Interviewer: The target is a bacterial acylphosphatase: MTTAIHCLVRGQVQGVGYRAWCQGEAVTRGLSGWVRNRQSGDVETVLAGPSDIVNEMLAALWSGPAGASVSAVEGTPTEERPRGDFHVRPTV

The starting design is a nanobody: QLQLVESGGGLVQAGGSMRLSCAASGTFIIAPMGWHRQAPGKQRELVAKIFFGDISYDDSVKGRFTISRDNTKNTVYLQMNSLKVEDTAVYYCAAKTSPSGDWGYWGQGTQVTVSS

Backbone model:
């Protein structure tokens, strides 16, 4: 079963390589989607793929790269259906 | 904000079974969840915890209680079998604020009474 989850990652998560780390982890797991910084200070990501793999990635979001300090990971199912690779998007 | 609502409690005979449910509303929480209980005059104690493949139980309930989670419904269950009078307590659903954090989200509790 496949799923797509829209997530917000809160904490000290910008300026620490979080987006590059997230992209790398998603690619390794074969997930589609994207990640970007928000002006709020959050990192925003959409993860799409097999539900078991998406769940493992959701748990991994708590770790992040060295230097990250994650205080919350919140997710909501989304109707978005990313295809192909996993991209870093511009900050919004 | 995350809201946790327990259901399924009530009166049951010793040796019987009961299933508790905990529905999480609002944002889908990516953190450990579990069940605690508090008997009259006692401190609240962790009964069972679940975070993906990591499941743990208090020794007093191993083999009798089973925790499970349905991520599609954002619901956690506690199946309680072979109930004993000593299991009588208010049962609380809880969620951690992070994998290593404290239990920061709590339901209102549901009474489970086991009669002999």
């Amino acid at each position: 079963m496949t799923t797509a989850i829209h997530c917000l990652v809160r904490g000290q998560v910008q300026g620490v390589g979080y987006r590059a780390w997230c992209q790398g982890e998603a690619v390794t797991r074969g997930l589609s989607g994207w990640v970007r910084n928000r002006q709020s200070g959050d990192v925003e990501t959409v993860l799409a793929g097999p539900s078991d793999i998406v769940n493992e990635m959701l748990a991994a979001l708590w770790s992040g790269p060295a230097g990250a300090s994650v205080s919350a990971v919140e997710g909501t199912p989304t109707e978005e259906r990313p295809r192909g690779d996993f991209h870093v998007r511009p900050t919004v | 904000q995350l809201q946790l609502v327990e259901s399924g409690g009530g009166l049951v005979q010793a040796g019987g079974s009961m299933r508790l449910s905990c529905a999480a509303s609002g944002t889908f929480i990516i953190a450990p969840m579990g069940w605690h209980r508090q008997a009259p005059g006692k401190q609240r104690e962790l009964v069972a915890k679940i975070f993906f493949g990591d499941i743990s139980y208090d020794d007093s309930v191993k083999g009798r209680f089973t925790i499970s989670r349905d991520n599609t419904k954002n619901t956690v269950y506690l199946q309680m079998n072979s109930l004993k009078v000593e299991d009588t307590a208010v049962y609380y659903c809880a969620a951690k604020t992070s994998p290593s954090g404290d239990w920061g989200y709590w339901g209102q509790g549901t009474q489970v009474t086991v009669s002999s």

How does it sit?

Designer: It has no reliably predicted placement. Every structure here is modelled, and every verdict on binding is computed from the modelled interface rather than measured. Numbering runs sequentially along each chain, not by antibody convention.

Interviewer: The first trial pairs S56T in the binder's CDR2 loop with T97S in CDR3. Do they cost any binding?

Designer: Neither original residue has a dependable partner. No cost is predicted; binding holds. Binder Thr56 makes no lasting contact and Ser97 only grazes target Trp62. The starting design remains the current lead.

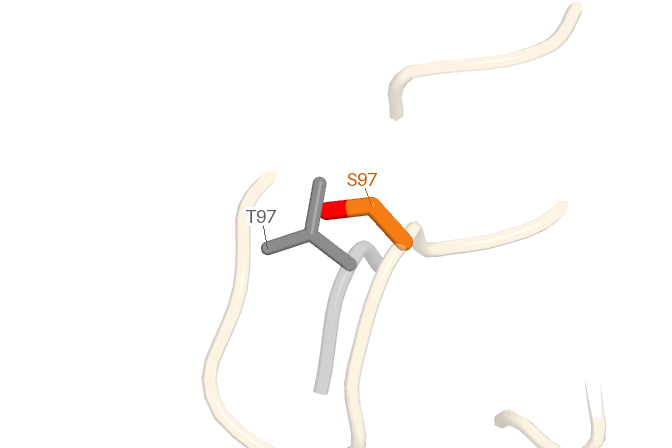
T97S, with the old side chain gray and the new one orange; target residues, blue in close-ups, are too distant to appear. Throughout, dashed lines are the polar contacts of just the one model drawn; the text follows the consensus of the predictions, so the two can differ.

Interviewer: True or false: T97S with S98A would outperform the current lead.

Designer: False, they are predicted to tie. Trimming these CDR3 side chains leaves the placement unresolved.

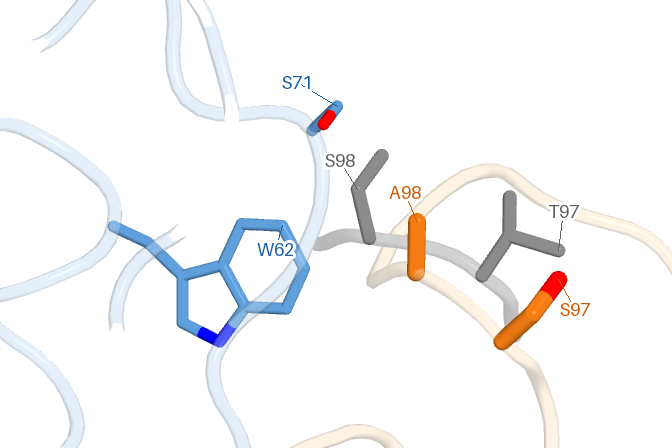
S98A and T97S, with target Trp62 and Ser71.

Interviewer: Is I30L, in CDR1, likely to hurt the interaction?

Designer: No, predicted binding stays about the same. Leucine moves a branch of the hydrophobic side chain, and no clear pose emerges.

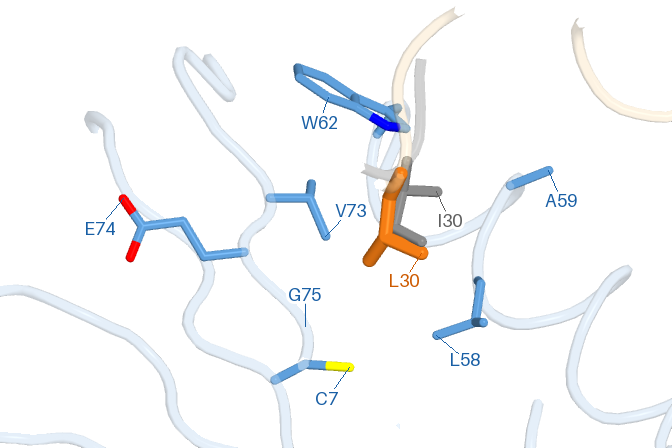
I30L, with target residues including Leu58, Trp62 and Val73.

Interviewer: Is P99I, in CDR3, worth synthesizing for tighter binding?

Designer: No, it is predicted to bind worse. Losing proline may loosen the loop, but there is no trustworthy pose to confirm that.

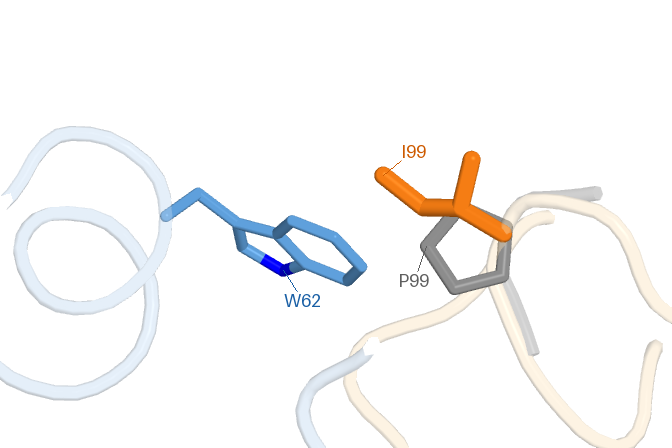
P99I and target Trp62, with the old binder laid onto the new pose.

Interviewer: Is F52Q in CDR2, together with P99W, an upgrade?

Designer: No, it's a predicted downgrade. One loop loses an aromatic ring and another gains one, but with the placement uncertain, neither mutation can be singled out.

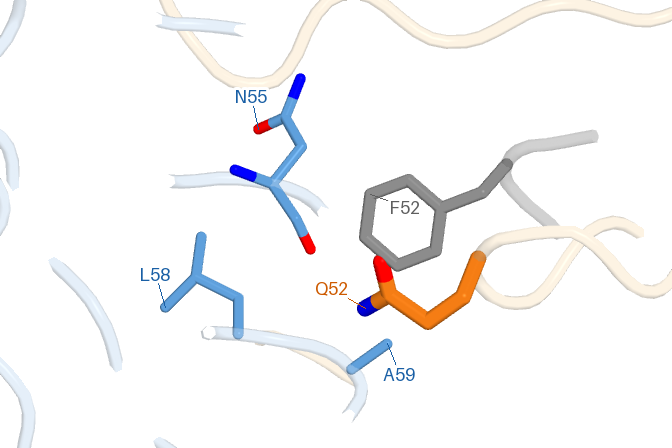
F52Q, with target Asn55, Leu58 and Ala59.

Interviewer: Is F52Q with S98F likely to make the binder stickier?

Designer: No, it is expected to be less sticky, and it too lacks a settled pose. Both variants with polar glutamine here fall behind, hinting that binder Phe52 is useful, though each carries another mutation.

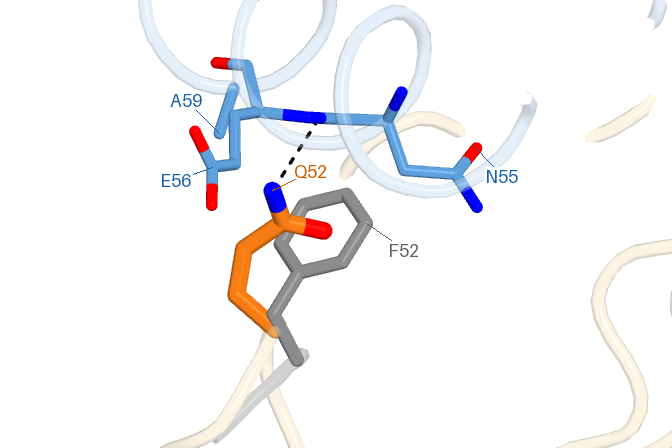
F52Q, with target Asn55, Glu56 and Ala59.

Interviewer: Do G53D in CDR2 and S100R in CDR3 cost anything?

Designer: No cost; modelled binding holds. Neither new charged side chain keeps contact with the target, which may explain the tie.

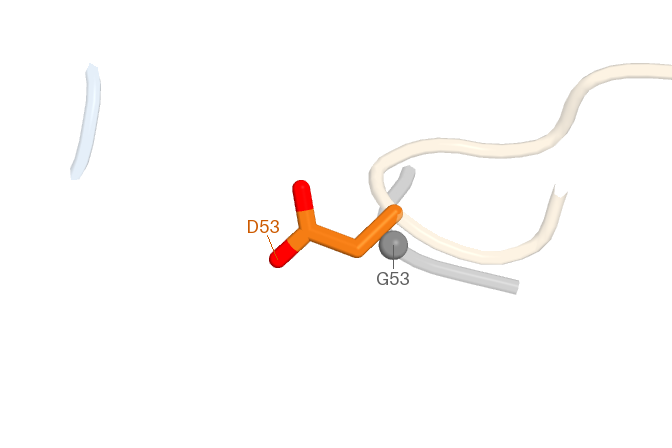
G53D, with no target residue near enough to draw.

Interviewer: True or false: I30V with P99L would outperform the current lead.

Designer: False, a tie is predicted, though this variant has a definable pose. Binder Val30 rests against target Leu58, Val73 and Glu74, and its backbone hydrogen-bonds to Trp62 and the Val73 backbone. Binder Leu99 lies against target Trp62. These contacts don't explain the lack of gain.

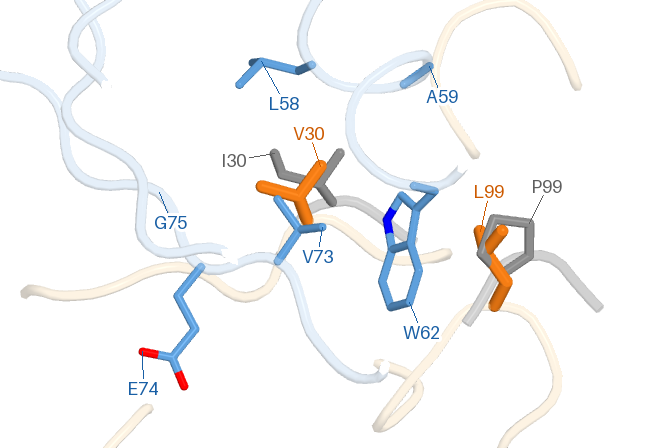
I30V and P99L, with target residues including Leu58, Trp62, Val73 and Glu74.

Interviewer: Is F28M in CDR1, with S98F, worth synthesizing?

Designer: No, it is expected to bind worse, with no clear placement to show why. Both trials containing S98F lose ground, but neither isolates it. The starting design is still the current lead.

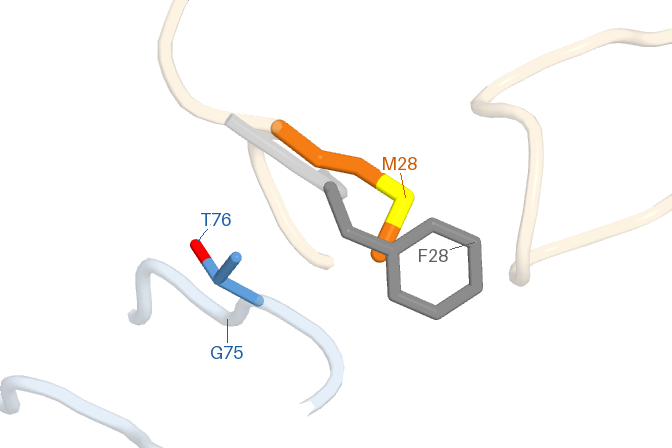
F28M, with target Gly75 and Thr76.

Interviewer: Is I29F in CDR1, with T97R, an upgrade?

Designer: Binder Ile29 and Thr97 have no assignable contacts beforehand. Yes, it's a large predicted upgrade, and it becomes the current lead. Binder Phe29 lies against target Glu74, on a strand, while Arg97 brushes target Ala72. The broad ring may help seat CDR1 along that strand, but the mutations share the credit.

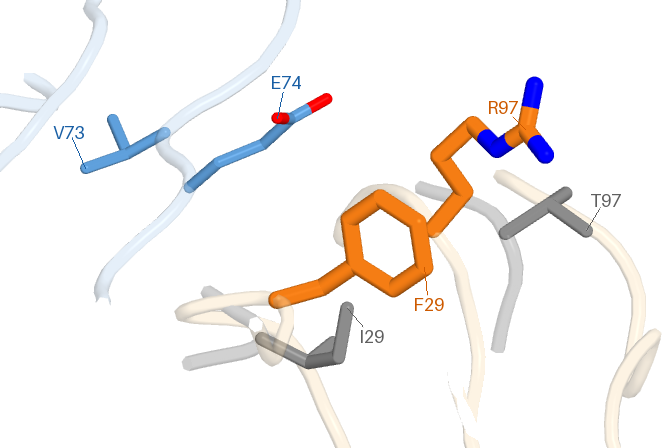
T97R and I29F with target Val73 and Glu74, the old binder laid onto the new pose.

Interviewer: Are T27I and F52I likely to make it stickier?

Designer: Binder Thr27 touches target Glu74 and hydrogen-bonds to Thr76, while binder Phe52 covers Asn55, Leu58 and Ala59 on a target helix. The prediction is no, less sticky. Ile27 keeps the Glu74 contact but lacks a hydroxyl for the bond, and Ile52 reaches only Asn55. Binder Thr72 also leaves target Thr3. Any of these losses could contribute.

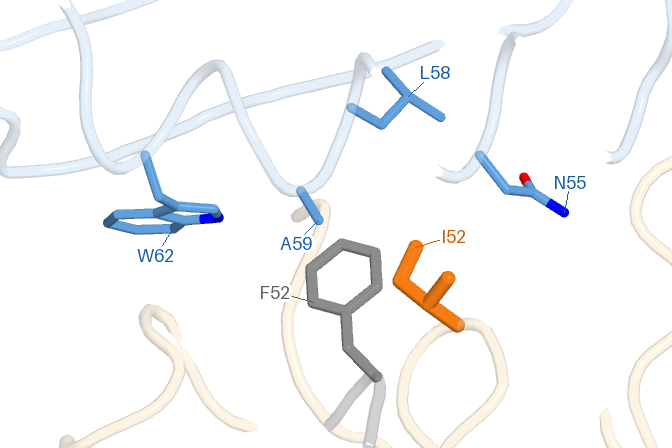
F52I, with target Asn55, Leu58, Ala59 and Trp62.

Interviewer: Does G53D alone cost anything?

Designer: Binder Gly53 has no persistent target contact. No, the variant gains predicted binding and becomes the current lead. Asp53 has no steady partner either, but binder framework Asp70 gains a hydrogen bond to target Asn55. The benefit seems indirect and, given the earlier tie alongside S100R, dependent on context.

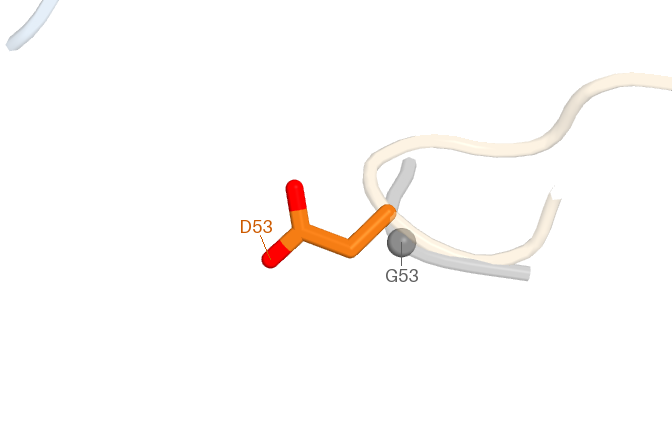
G53D, with no target residue within drawing range.

Interviewer: True or false: G26I in CDR1, with R97W, would outperform the current lead.

Designer: Binder Gly26 skims target Gly75 and Pro77. Binder Arg97 forms a salt bridge with target Glu74, though it sits near the like charge of target Arg10. False, the variant is predicted to underperform badly, and its pose becomes uncertain. Added bulk or lost charge could be responsible.

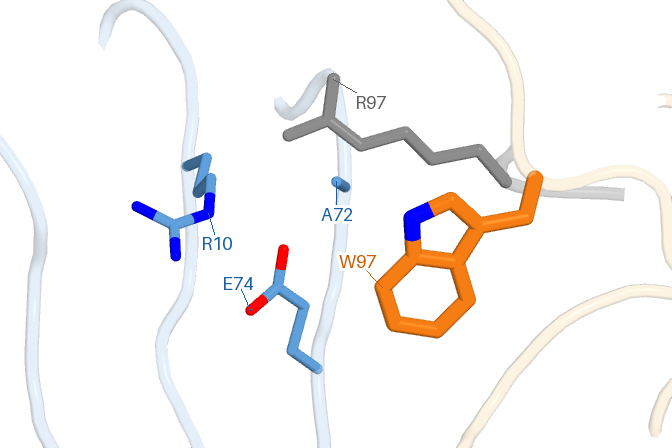
R97W with target Arg10, Ala72 and Glu74, the variant laid onto the earlier design's pose.

Interviewer: Are F29N and R97E likely to hurt?

Designer: Binder Phe29 and Arg97 both engage target Glu74. Yes, predicted binding suffers greatly, and no dependable pose remains. Asparagine gives up the ring's packing surface, and glutamate may repel Glu74 even if it suits target Arg10.

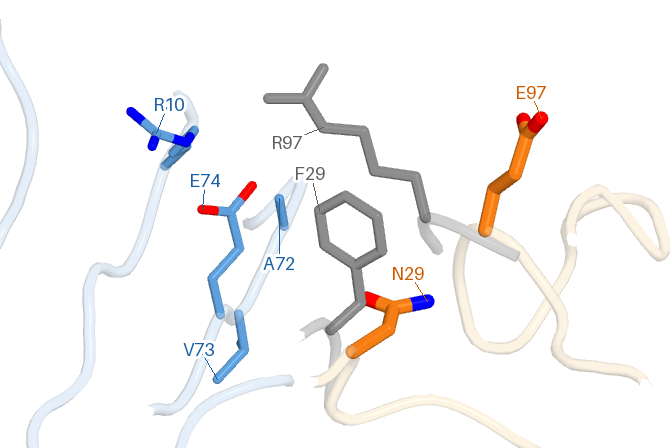
R97E and F29N, with target Arg10, Ala72, Val73 and Glu74.

Interviewer: Is F29I with S56T worth synthesizing?

Designer: Binder Phe29 leans on target Glu74, while Ser56 has no regular partner. No, it is predicted to bind far worse. Ile29 still meets Glu74 and Thr56 stays unengaged, but other contacts shift. Binder Phe28, Ile30 and Phe51 lose target Ile5, Leu58 and Trp62 respectively, while Ile30 gains target Gly75 and Phe52 gains contact with target Asn55. The ring probably supports the surrounding packing, although S56T cannot be excluded.

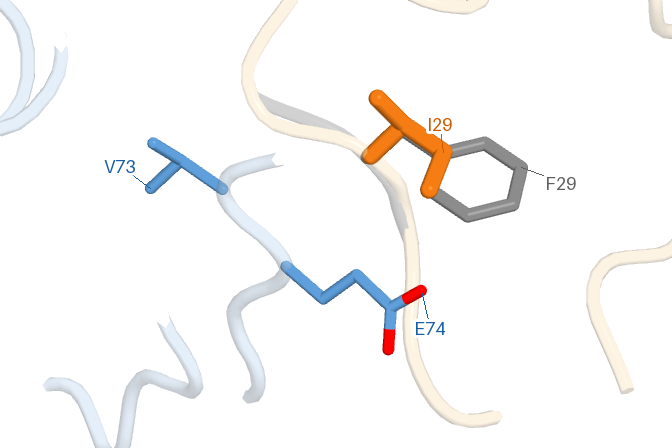
F29I, with target Val73 and Glu74.

Interviewer: Is G26N, with W103F in CDR3, an upgrade?

Designer: Binder Gly26 lightly touches target Gly75 and Pro77, and Trp103 has no stable contact. Yes, it's a predicted upgrade and the new current lead. Asn26 also grazes target Thr76, while Phe103 remains unengaged. Binder Ile30 gains target Gly75, binder Thr72 gains target Ile5, and binder Asp70 hydrogen-bonds to target Ser51. Binder Phe28 loses Ile5, and Arg97 loses its salt bridge. A subtle reseating may explain the gain, and either mutation could cause it.

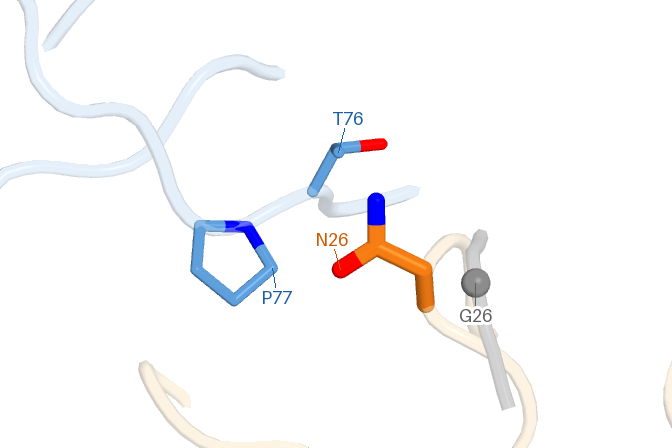
G26N, with target Thr76 and Pro77.

Interviewer: Are F29I and R97G likely to make it stickier?

Designer: Binder Phe29 rests on target Glu74, and Arg97 sits near target Arg10. No, it is modelled as far less sticky. Ile29 only skims target Val73 and Glu74, and Gly97 hardly reaches target Trp62. Binder Asp70 and Lys73 lose hydrogen bonds to target Ser51 and Thr3, and binder Thr72 leaves target Ile5. The smaller side chains may unsettle the wider interface.

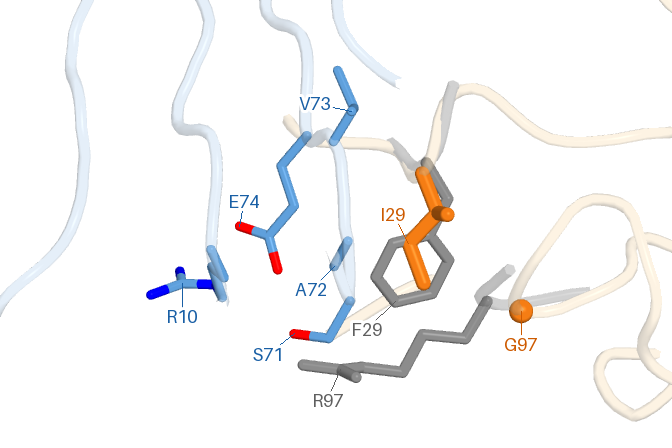
F29I and R97G, with target residues including Arg10, Val73 and Glu74.

Interviewer: Do I30L and F52M cost anything?

Designer: Binder Ile30 nestles against target Leu58, Val73 and Gly75, its backbone hydrogen-bonding to Trp62 and Val73. Binder Phe52 covers target Leu58 and Ala59. Yes, much predicted binding is lost, along with any clear pose. Both replacements are hydrophobic, so shape probably matters here, though their effects cannot be separated.

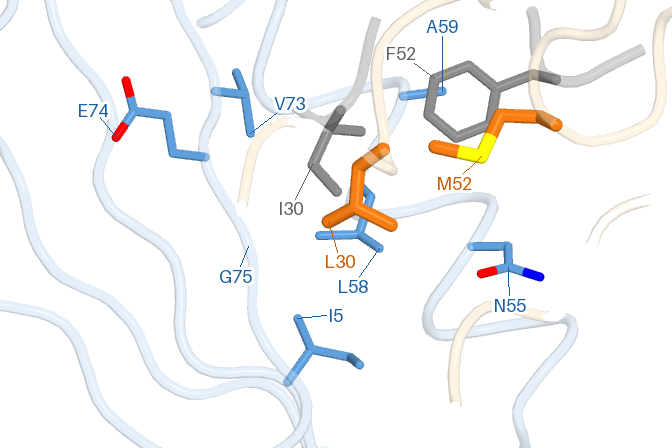
I30L and F52M, with target residues including Leu58, Ala59, Val73 and Gly75.

Interviewer: Which design comes out best?

Designer: The one carrying G26N, I29F, G53D, T97R and W103F: QLQLVESGGGLVQAGGSMRLSCAASNTFFIAPMGWHRQAPGKQRELVAKIFFDDISYDDSVKGRFTISRDNTKNTVYLQMNSLKVEDTAVYYCAAKRSPSGDFGYWGQGTQVTVSS

It is predicted to bind far better than the start, with a confidently modelled interface.

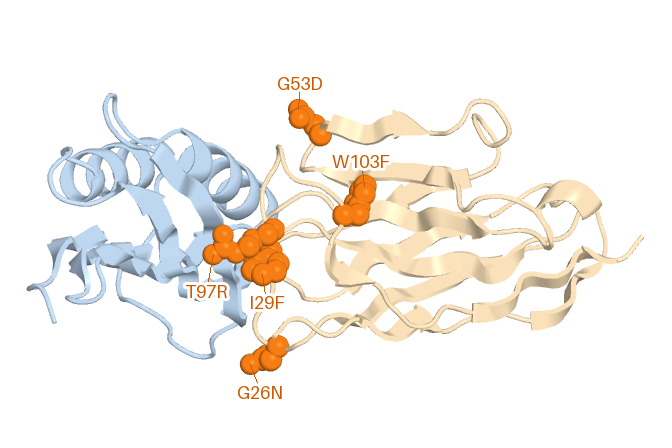
The final complex, with the target pale blue, the binder pale orange and side chains that differ from the start as orange spheres.

Interviewer: What does this target want from a binder?

Designer: The predictions favor CDR1 running along the target's strand, with the backbones of binder Phe28 and Ile30 hydrogen-bonded to those of target Gly75 and Val73. In that loop they favor a hydroxyl at 27 for target Thr76, an aromatic ring at 29 against target Glu74, and isoleucine at 30 between strand and helix.

On the target's helix they favor hydrophobic cover: binder Phe51 and Pro99 on Trp62, and binder Phe52 on Leu58 and Ala59. The binder's framework contributes too, with Asp70 and Asn71 bonding to target Asn55, Asp70 also to Ser51, Lys73 to target Thr3, and Thr72 resting on target Thr3, Ile5 and Val54.

They also favor keeping binder Arg97, although its salt bridge appears dispensable and it is never changed alone. Binder Asp53 and the Asn26 and Phe103 pair seem to help indirectly. Judging from paired mutations, the predictions disfavor removing the rings at binder positions 29 and 52, or assuming that one hydrophobic side chain can stand in for another once the interface fits.